Interviewer: The surface this nanobody covers is a patch of strands, with neighbouring helix and loop residues, on a Uma2 family endonuclease from Bradyrhizobium.

The target, possibly one domain of the protein, is: MLWPAPEGHNVICSNVQTAFVPAGKKKGCRTASSDTAVQTGPDTIRYPDVVVDCGPPNAAAMTASNPTLIVEVSSPGTAVFDYQERLGEYQDLKSVDTVIQIESEIALVKVHRRQEDGRWTEEKFEEFDVAIPLPTLGTSITLNEIYDTLDVRPRPRLQIVRSDHTPR

The starting nanobody is: QVQLQESGGGLVQPGGSLRLSCAASGSKISDQFMGWYRQDPGKGRELVALITDDDRTHYAGSVKGRFTISRDNAKNTVYLEMSSLKPEDTAVYYCNAMSYNKGRGLKRFWGQGTQVTVSS

Backbone model:
Amino acid sequence: MLWPAPEGHNVICSNVQTAFVPAGKKKGCRTASSDTAVQTGPDTIRYPDVVVDCGPPNAAAMTASNPTLIVEVSSPGTAVFDYQERLGEYQDLKSVDTVIQIESEIALVKVHRRQEDGRWTEEKFEEFDVAIPLPTLGTSITLNEIYDTLDVRPRPRLQIVRSDHTPR
Amino acid sequence: QVQLQESGGGLVQPGGSLRLSCAASGSKISDQFMGWYRQDPGKGRELVALITDDDRTHYAGSVKGRFTISRDNAKNTVYLEMSSLKPEDTAVYYCNAMSYNKGRGLKRFWGQGTQVTVSS
Repeated sequence: MLWPAPEGHNVICSNVQTAFVPAGKKKGCRTASSDTAVQTGPDTIRYPDVVVDCGPPNAAAMTASNPTLIVEVSSPGTAVFDYQERLGEYQDLKSVDTVIQIESEIALVKVHRRQEDGRWTEEKFEEFDVAIPLPTLGTSITLNEIYDTLDVRPRPRLQIVRSDHTPR
Repeated sequence: QVQLQESGGGLVQPGGSLRLSCAASGSKISDQFMGWYRQDPGKGRELVALITDDDRTHYAGSVKGRFTISRDNAKNTVYLEMSSLKPEDTAVYYCNAMSYNKGRGLKRFWGQGTQVTVSS
């Protein structure tokens, strides 16, 4: 991940944390920023943009104890190229049941959910007022909330005449 | 283990109203992420309305302003108040409950469905 990140990336992270903190607390979970490590392999550590940790609390710990829901927000730069590899690593963690991938420059959110049989499904959200159910947290979030205060454009679909930056 | 039973479906004229009920047993609905879905023949289930553990409500665009989801925790029941019904609202309506359990992960439960038919 590039550091420092663009304002758009950081605002999205703040919006997501604002939505998740109170819901996570009600479920006994902590919501943490990119300064909390998630160990994905014996020698592999990742720093997701947002992590919801539903494991036992330990204020001195540097690593999430039971990472349950992970959010990655895209940024301009080379780190973007390996987010599919990161997705696979997160999906291999048994505690993780949800991975959310948020595009920072267009209105696109992908939600990956672990099913009861262990397989993963992917759902794409592009409409600003459609609810993204987050039953692990007992709440929901819309693209309007994720992208609040930003002027992101709709996902391009062969609309080459102009870019539309009006948020909903 | 949550068990869900829908009721209140039936035949109604366009512009009419119905109230669907989803009675839950085996767990409190205050711990459940509740929703109503509907299914046309040959299509997947479509979200109609949802109510979260923290009482946020959301509606499909096609029903917004006409349908209201609510719950009564004392009766352990979720409702869908449907008004200004249109023929395109004709479907089987399913109650859905989801809950997260730290030891067992996310669990989903469905009712058996109740038919709503809007025709003159």

How do they meet?

Designer: With each chain numbered sequentially, not by an antibody scheme, CDR1 and CDR2 cover the target from Ala131 to Ser140, while CDR3 reaches across target Pro135 to Glu116. All structures and outcomes here are predicted by a model, with no binding measurements behind them.

Interviewer: The first mutant combines Asp31 to Asn and Phe33 to Ser in CDR1 with Lys107 to Gln in CDR3. What happens?

Designer: Asp31 grazes target Lys27, Lys107 meets target Glu116, and Phe33 covers target Pro133, Leu134, Pro135, Gly138 and Thr139. Computed binding drops sharply, with no reliable pose. Losing the broad aromatic contact is the likeliest cause, though it isn't isolated. The starting design remains the parent.

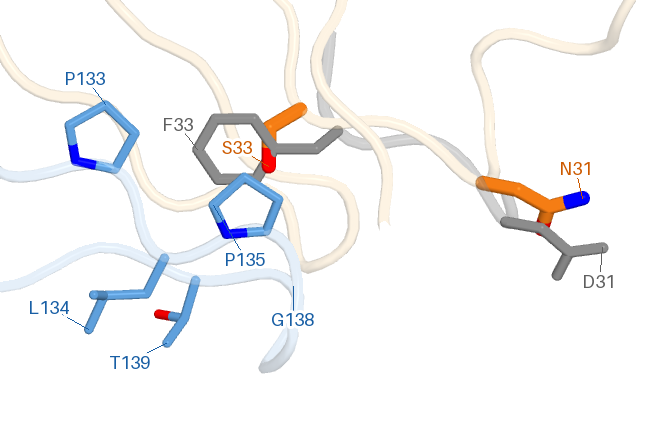
Phe33 to Ser and Asp31 to Asn, with old side chains gray, new ones orange, and target Pro133 to Pro135, Gly138 and Thr139 blue. Throughout, dashed lines are the polar contacts of just the one model drawn; a bond that most other predictions lack is treated as absent in the text.

Interviewer: What about Thr52 to Leu in CDR2, where the threonine rests on target Thr139?

Designer: It is predicted to improve binding and becomes the parent. Leucine keeps that contact, perhaps burying more nonpolar surface. Binder Arg56 moves its hydrogen bonding from target Ser140 to Gly138 and Thr139, while binder Asp54 loses its bond to Thr139.

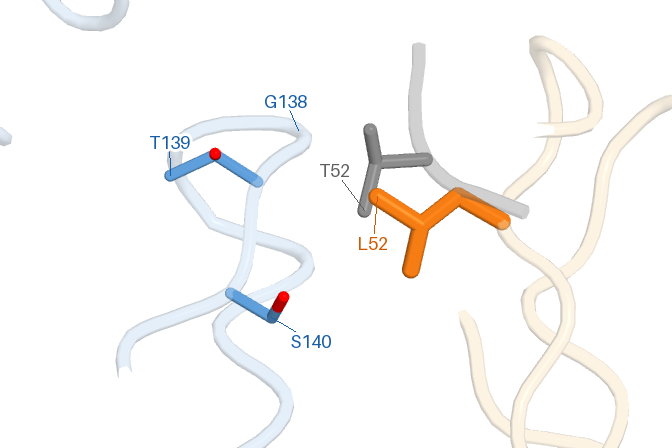
Thr52 to Leu beside target Gly138, Thr139 and Ser140.

Interviewer: In CDR3, Tyr100 lies against target Asp97, Pro135 and Thr136, and Gly105 skims target Arg114, Gln115 and Glu116. How do Tyr100 to Met and Gly105 to Asn fare?

Designer: Predicted affinity is about level, so the parent stays. Met100 keeps target Asp97 and Pro135 but not Thr136, and Asn105 settles against target Glu116. These changes may offset each other.

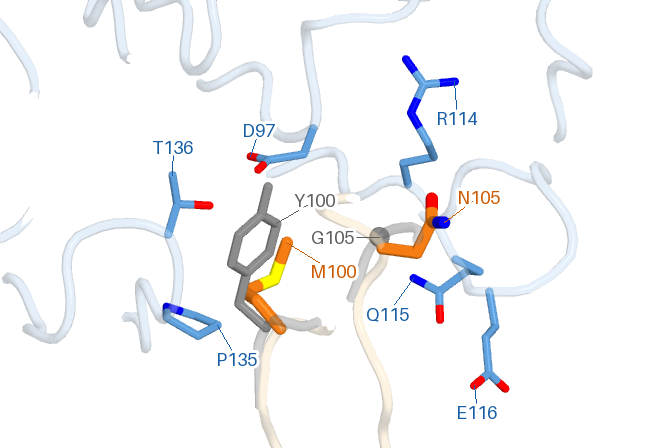
Tyr100 to Met and Gly105 to Asn, with target Asp97, Glu116, Pro135 and Thr136.

Interviewer: And Phe33 to Leu alone, where the ring spans the target from Pro133 to Thr139?

Designer: That is a poorer predicted binder. Leucine reaches target Pro133 and Pro135 but misses Leu134, Gly138 and Thr139. Being hydrophobic seems insufficient here without the ring's breadth.

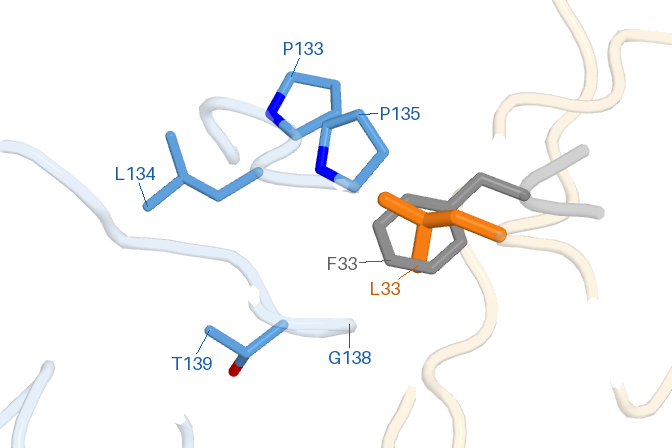
Phe33 to Leu over target Pro133, Leu134, Pro135, Gly138 and Thr139.

Interviewer: Ser99 in CDR3 only brushes target Pro135. Does Ser99 to Val matter?

Designer: Computed binding hardly moves, and serine stays. Valine makes no lasting target contact, which suggests this side chain contributes little directly.

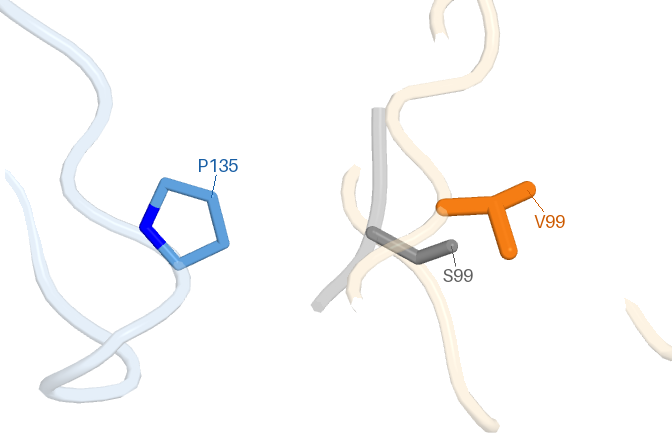
Ser99 to Val near target Pro135.

Interviewer: Next come Gly105 to Leu and Leu106 to Ser. What do they replace?

Designer: Beside the lightly touching glycine, Leu106 rests on target Arg113 and Pro135 and shares a backbone hydrogen bond with Arg114. The predicted loss is large, and the nanobody has no dependable placement. Serine may remove a nonpolar anchor, or bulk at 105 may disturb the loop.

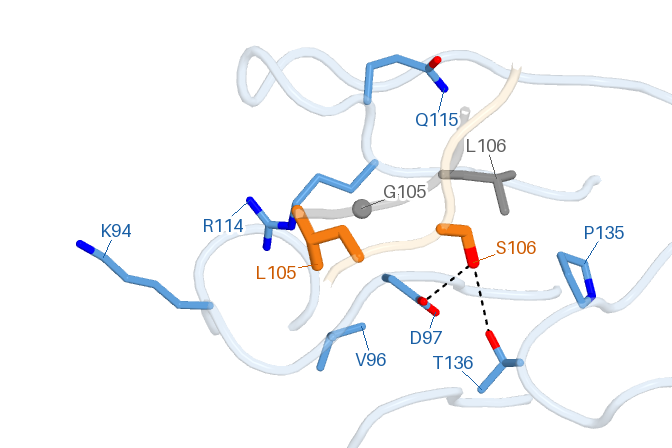
Leu106 to Ser and Gly105 to Leu, with target Asp97, Arg114, Gln115 and Pro135.

Interviewer: Suppose that pair changes by Gly105 to Glu and Leu106 to Glu, with Phe33 to Tyr over the target's prolines?

Designer: Predicted affinity is far lower, again without a trustworthy pose. Burying a carboxylate against target Pro135 would probably be costly, but the other mutations could share the blame.

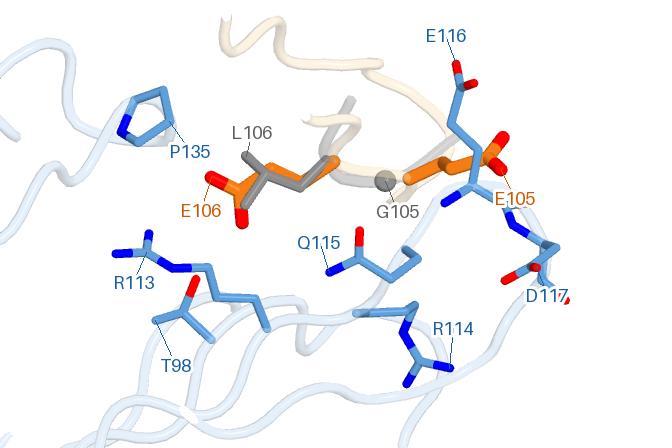
Leu106 to Glu and Gly105 to Glu, laid onto the parent's pose near target Arg113, Glu116 and Pro135.

Interviewer: Binder Arg56 hydrogen-bonds to target Gly138 and Thr139, while binder Arg104 just reaches target Gln115 and Glu116. What of Arg56 to Lys with Arg104 to Lys?

Designer: Predicted binding is essentially unchanged, and neither is kept. Lys56 gives up those bonds and sits near the like charge of target Lys26, while Lys104 stays peripheral. The arginine's bonds therefore look dispensable.

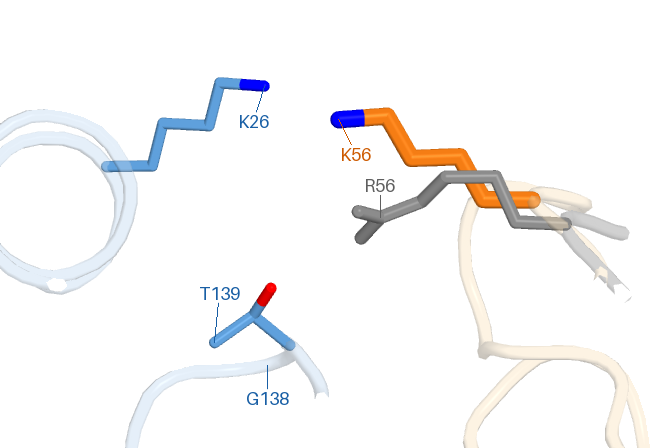
Arg56 to Lys, with target Lys26, Gly138 and Thr139.

Interviewer: Leu50 in CDR2 touches target Pro133. How does Leu50 to Phe do alongside Gly105 to Thr and Leu106 to Glu, by the target's Arg113 strand?

Designer: Computed binding goes down steeply, and no pose is convincing. Replacing Leu106 is a recurring suspect, although crowding from Phe50 or Thr105 cannot be excluded.

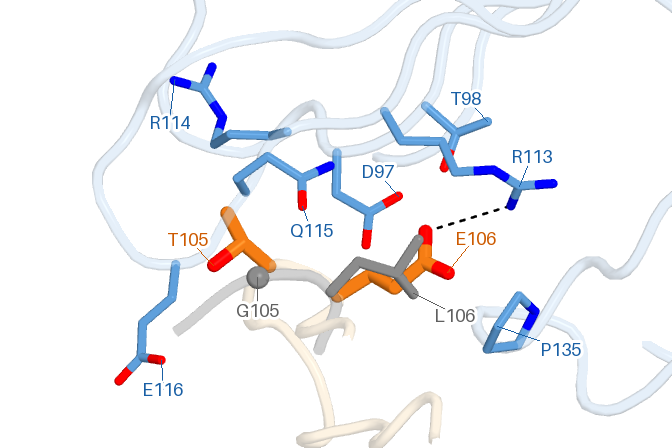
Leu106 to Glu and Gly105 to Thr, with target Asp97, Arg113 to Glu116, and Pro135.

Interviewer: Also in CDR3, what about Lys102 to Leu, Lys107 to Arg and Arg108 to Asn?

Designer: Lys102 has no stable partner, and Lys107 leans on target Glu116. Arg108 forms a salt bridge with target Glu123 but lies near the positive target Arg113. The mutant is a predicted gain and the new parent. Leu102 meets target Cys54, Arg107 adds a salt bridge to Glu116, and Asn108 leaves both charged neighbours. New packing, charge pairing and relieved repulsion could each contribute.

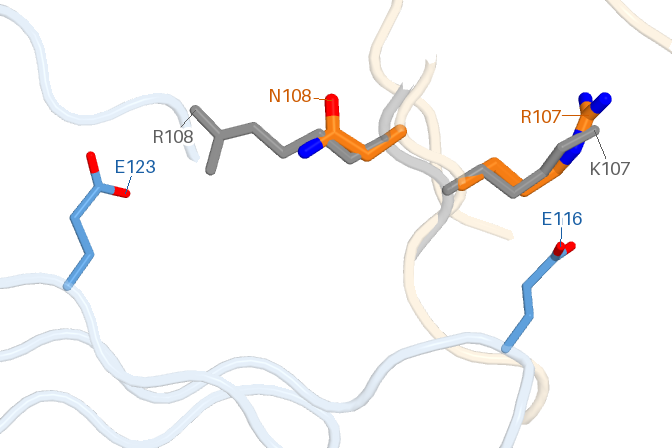
Arg108 to Asn and Lys107 to Arg, with target Glu116 and Glu123.

Interviewer: Now Leu50 to Asp, Arg56 to Ile and Tyr100 to Leu?

Designer: Leu50 contacts target Pro133, Arg56 bonds to target Gly138 and Thr139, and Tyr100 bonds to target Asp97 while covering Pro135 and Thr136. The combination is predicted to impair binding severely, leaving the pose uncertain. Since 56 and 100 tolerate some substitution, a charge against Pro133 is a plausible, unproven cause.

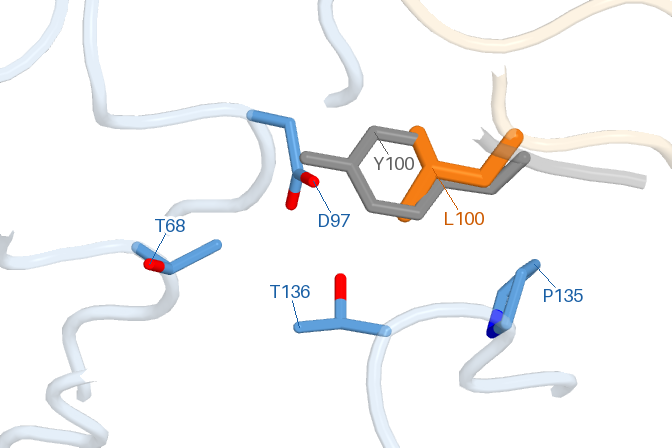
Tyr100 to Leu, with target Thr68, Asp97, Pro135 and Thr136.

Interviewer: Binder Leu52 still sits on target Thr139. What does Leu52 to Asp do?

Designer: It makes a much poorer predicted binder. Aspartate still touches Thr139, and binder Asp54 gains a salt bridge with target Lys26, but binder Phe33 loses target Leu134. The likely cost is stripping water from a charge where leucine packs easily.

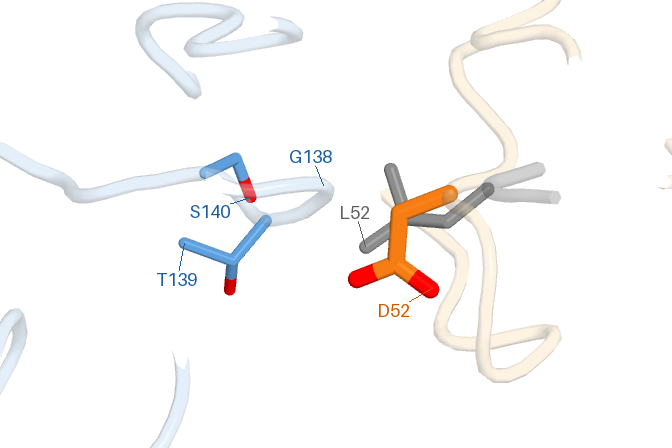
Leu52 to Asp beside target Gly138, Thr139 and Ser140.

Interviewer: And Gly105 to Tyr alone, given how lightly glycine meets target Arg114, Gln115 and Glu116?

Designer: Predicted affinity is lower. Tyrosine lies against all of them, yet binder Arg107 loses its packing on Glu116. Asparagine appears tolerated at 105, so the trouble may be a large ring displacing its neighbours.

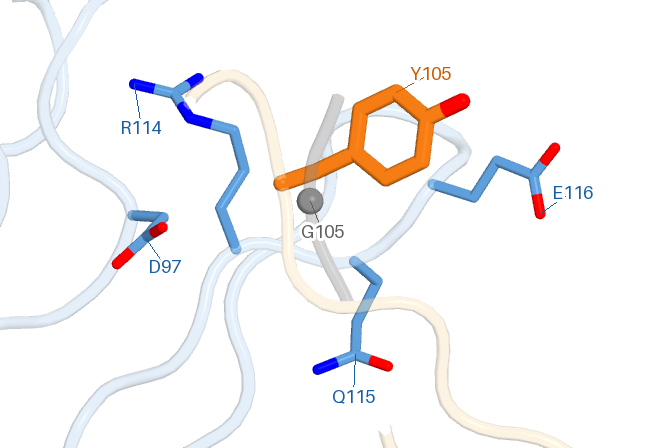
Gly105 to Tyr, with target Asp97, Arg114, Gln115 and Glu116.

Interviewer: In CDR2, Asp54 has no steady partner, while His58 touches target Ala131 and hydrogen-bonds to Ser140. What follows from Asp54 to Glu with His58 to Asn?

Designer: Computed binding goes up, and this becomes the parent. The pose shifts, with Asn58 contacting target Val130 and Ala131 and bonding to the latter's backbone. Binder Leu52 moves onto target Ala131 and Pro133. Glu54 remains unengaged, so an amide suited to exposed backbone is the likelier explanation, though the mutations aren't separated.

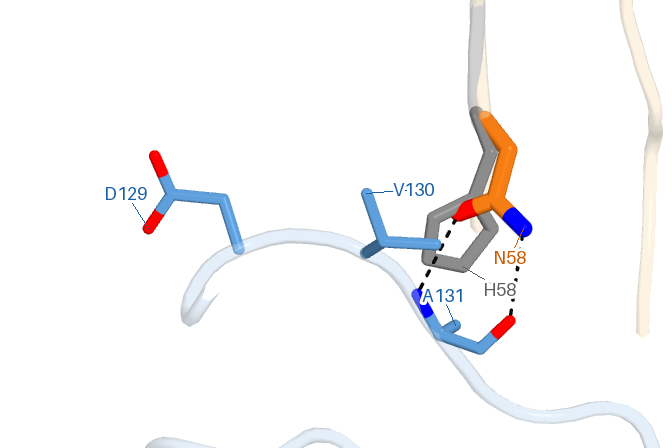
His58 to Asn near target Asp129, Val130 and Ala131, with the old binder laid onto the new pose.

Interviewer: Binder Leu106 now pairs its backbone with target Arg114 and Glu116 and rests on Pro135. What about Leu106 to Asn by itself?

Designer: That brings a large predicted loss. The backbone bonds survive, and asparagine adds a bond to target Arg114 and contact with Arg113. But it leaves Pro135, the pose shifts, and binder Phe33 and Leu52 come off target Pro133. Leucine's nonpolar side chain apparently helps seat the whole interface.

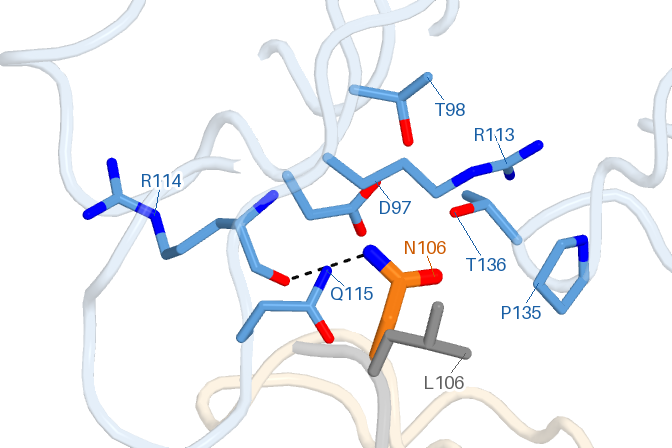
Leu106 to Asn, with target Asp97, Arg113, Arg114 and Pro135.

Interviewer: How about Asp31 to Leu with Tyr100 to Phe? The aspartate has no regular contact, and the tyrosine still meets target Asp97, Pro135 and Thr136.

Designer: Predicted affinity is higher, and both carry forward. In a shifted pose, Phe100 gives up Asp97, keeps Pro135 and Thr136, and adds target Lys27, Cys54 and Thr68, its backbone bonding to Lys27. Framework Tyr37 also bonds to target Glu123. Removing the hydroxyl may let the ring settle more snugly. Leu31 makes no lasting contact, but could act indirectly.

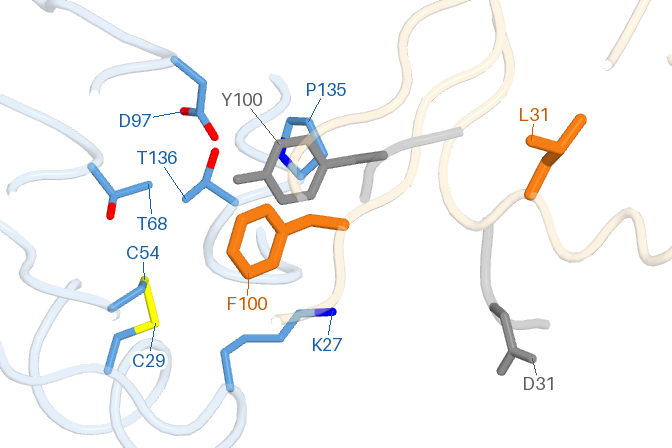
Tyr100 to Phe and Asp31 to Leu, with target Lys27, Cys54, Thr68, Asp97 and Pro135.

Interviewer: Binder Asn58 touches target Val130 and bonds to the backbone of Asp129 and Ala131, while Phe109 in CDR3 lies on target Glu116. What of Asn58 to Tyr with Phe109 to Asp?

Designer: Computed binding falls a long way, so the parent stands. Tyr58 keeps the same contacts, but Asp109 leaves Glu116, the pose moves, and framework Tyr37 and Gly61 lose their bonds to target Glu123 and Glu127. Swapping a ring for an acid beside a glutamate is the more obvious suspect, although Tyr58's bulk may contribute.

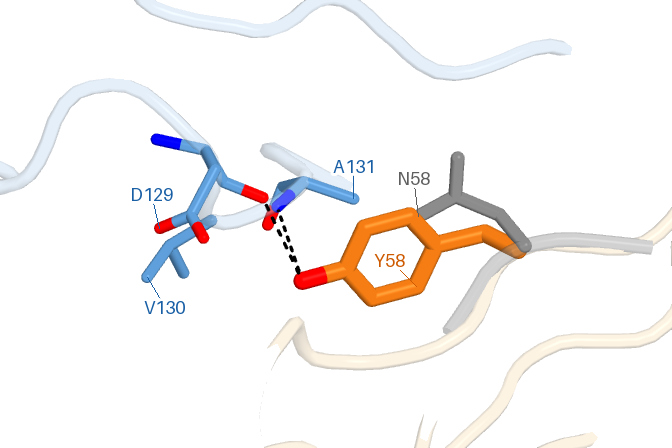
Asn58 to Tyr near target Asp129, Val130 and Ala131, with the old binder laid onto the new pose.

Interviewer: Which design comes out best overall?

Designer: The parent carrying Leu31, Leu52, Glu54, Asn58, Phe100, Leu102, Arg107 and Asn108. It is a far better predicted binder than the start, with a confidently modelled interface.

Its sequence is: QVQLQESGGGLVQPGGSLRLSCAASGSKISLQFMGWYRQDPGKGRELVALILDEDRTNYAGSVKGRFTISRDNAKNTVYLEMSSLKPEDTAVYYCNAMSFNLGRGLRNFWGQGTQVTVSS

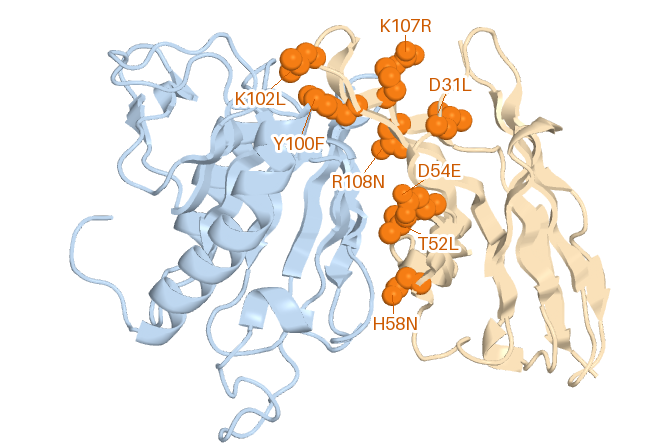
The final complex, with the target pale blue, the binder pale orange, and side chains that differ from the start as orange spheres.

Interviewer: So what does this target want from a binder?

Designer: The predictions favor nonpolar cover around target Pro133 and Pro135. Single mutations support a broad phenylalanine at binder position 33 and leucines at 52 and 106, although Leu52 has no steady contact in the final pose.

Combined mutations suggest, less firmly, binder Phe100 and Leu102 toward target Cys54, Asn58 against the backbone of target Ala131, and Arg107 beside target Glu116, with a neutral residue at 108 and Leu50 and Phe109 retained.

The predictions disfavor shrinking Phe33, a polar side chain at 106, a large ring at 105, and an acid at 52 or probably at 50 or 109. Extra hydrogen bonds and salt bridges are not expected to make up for disturbing the nonpolar centre.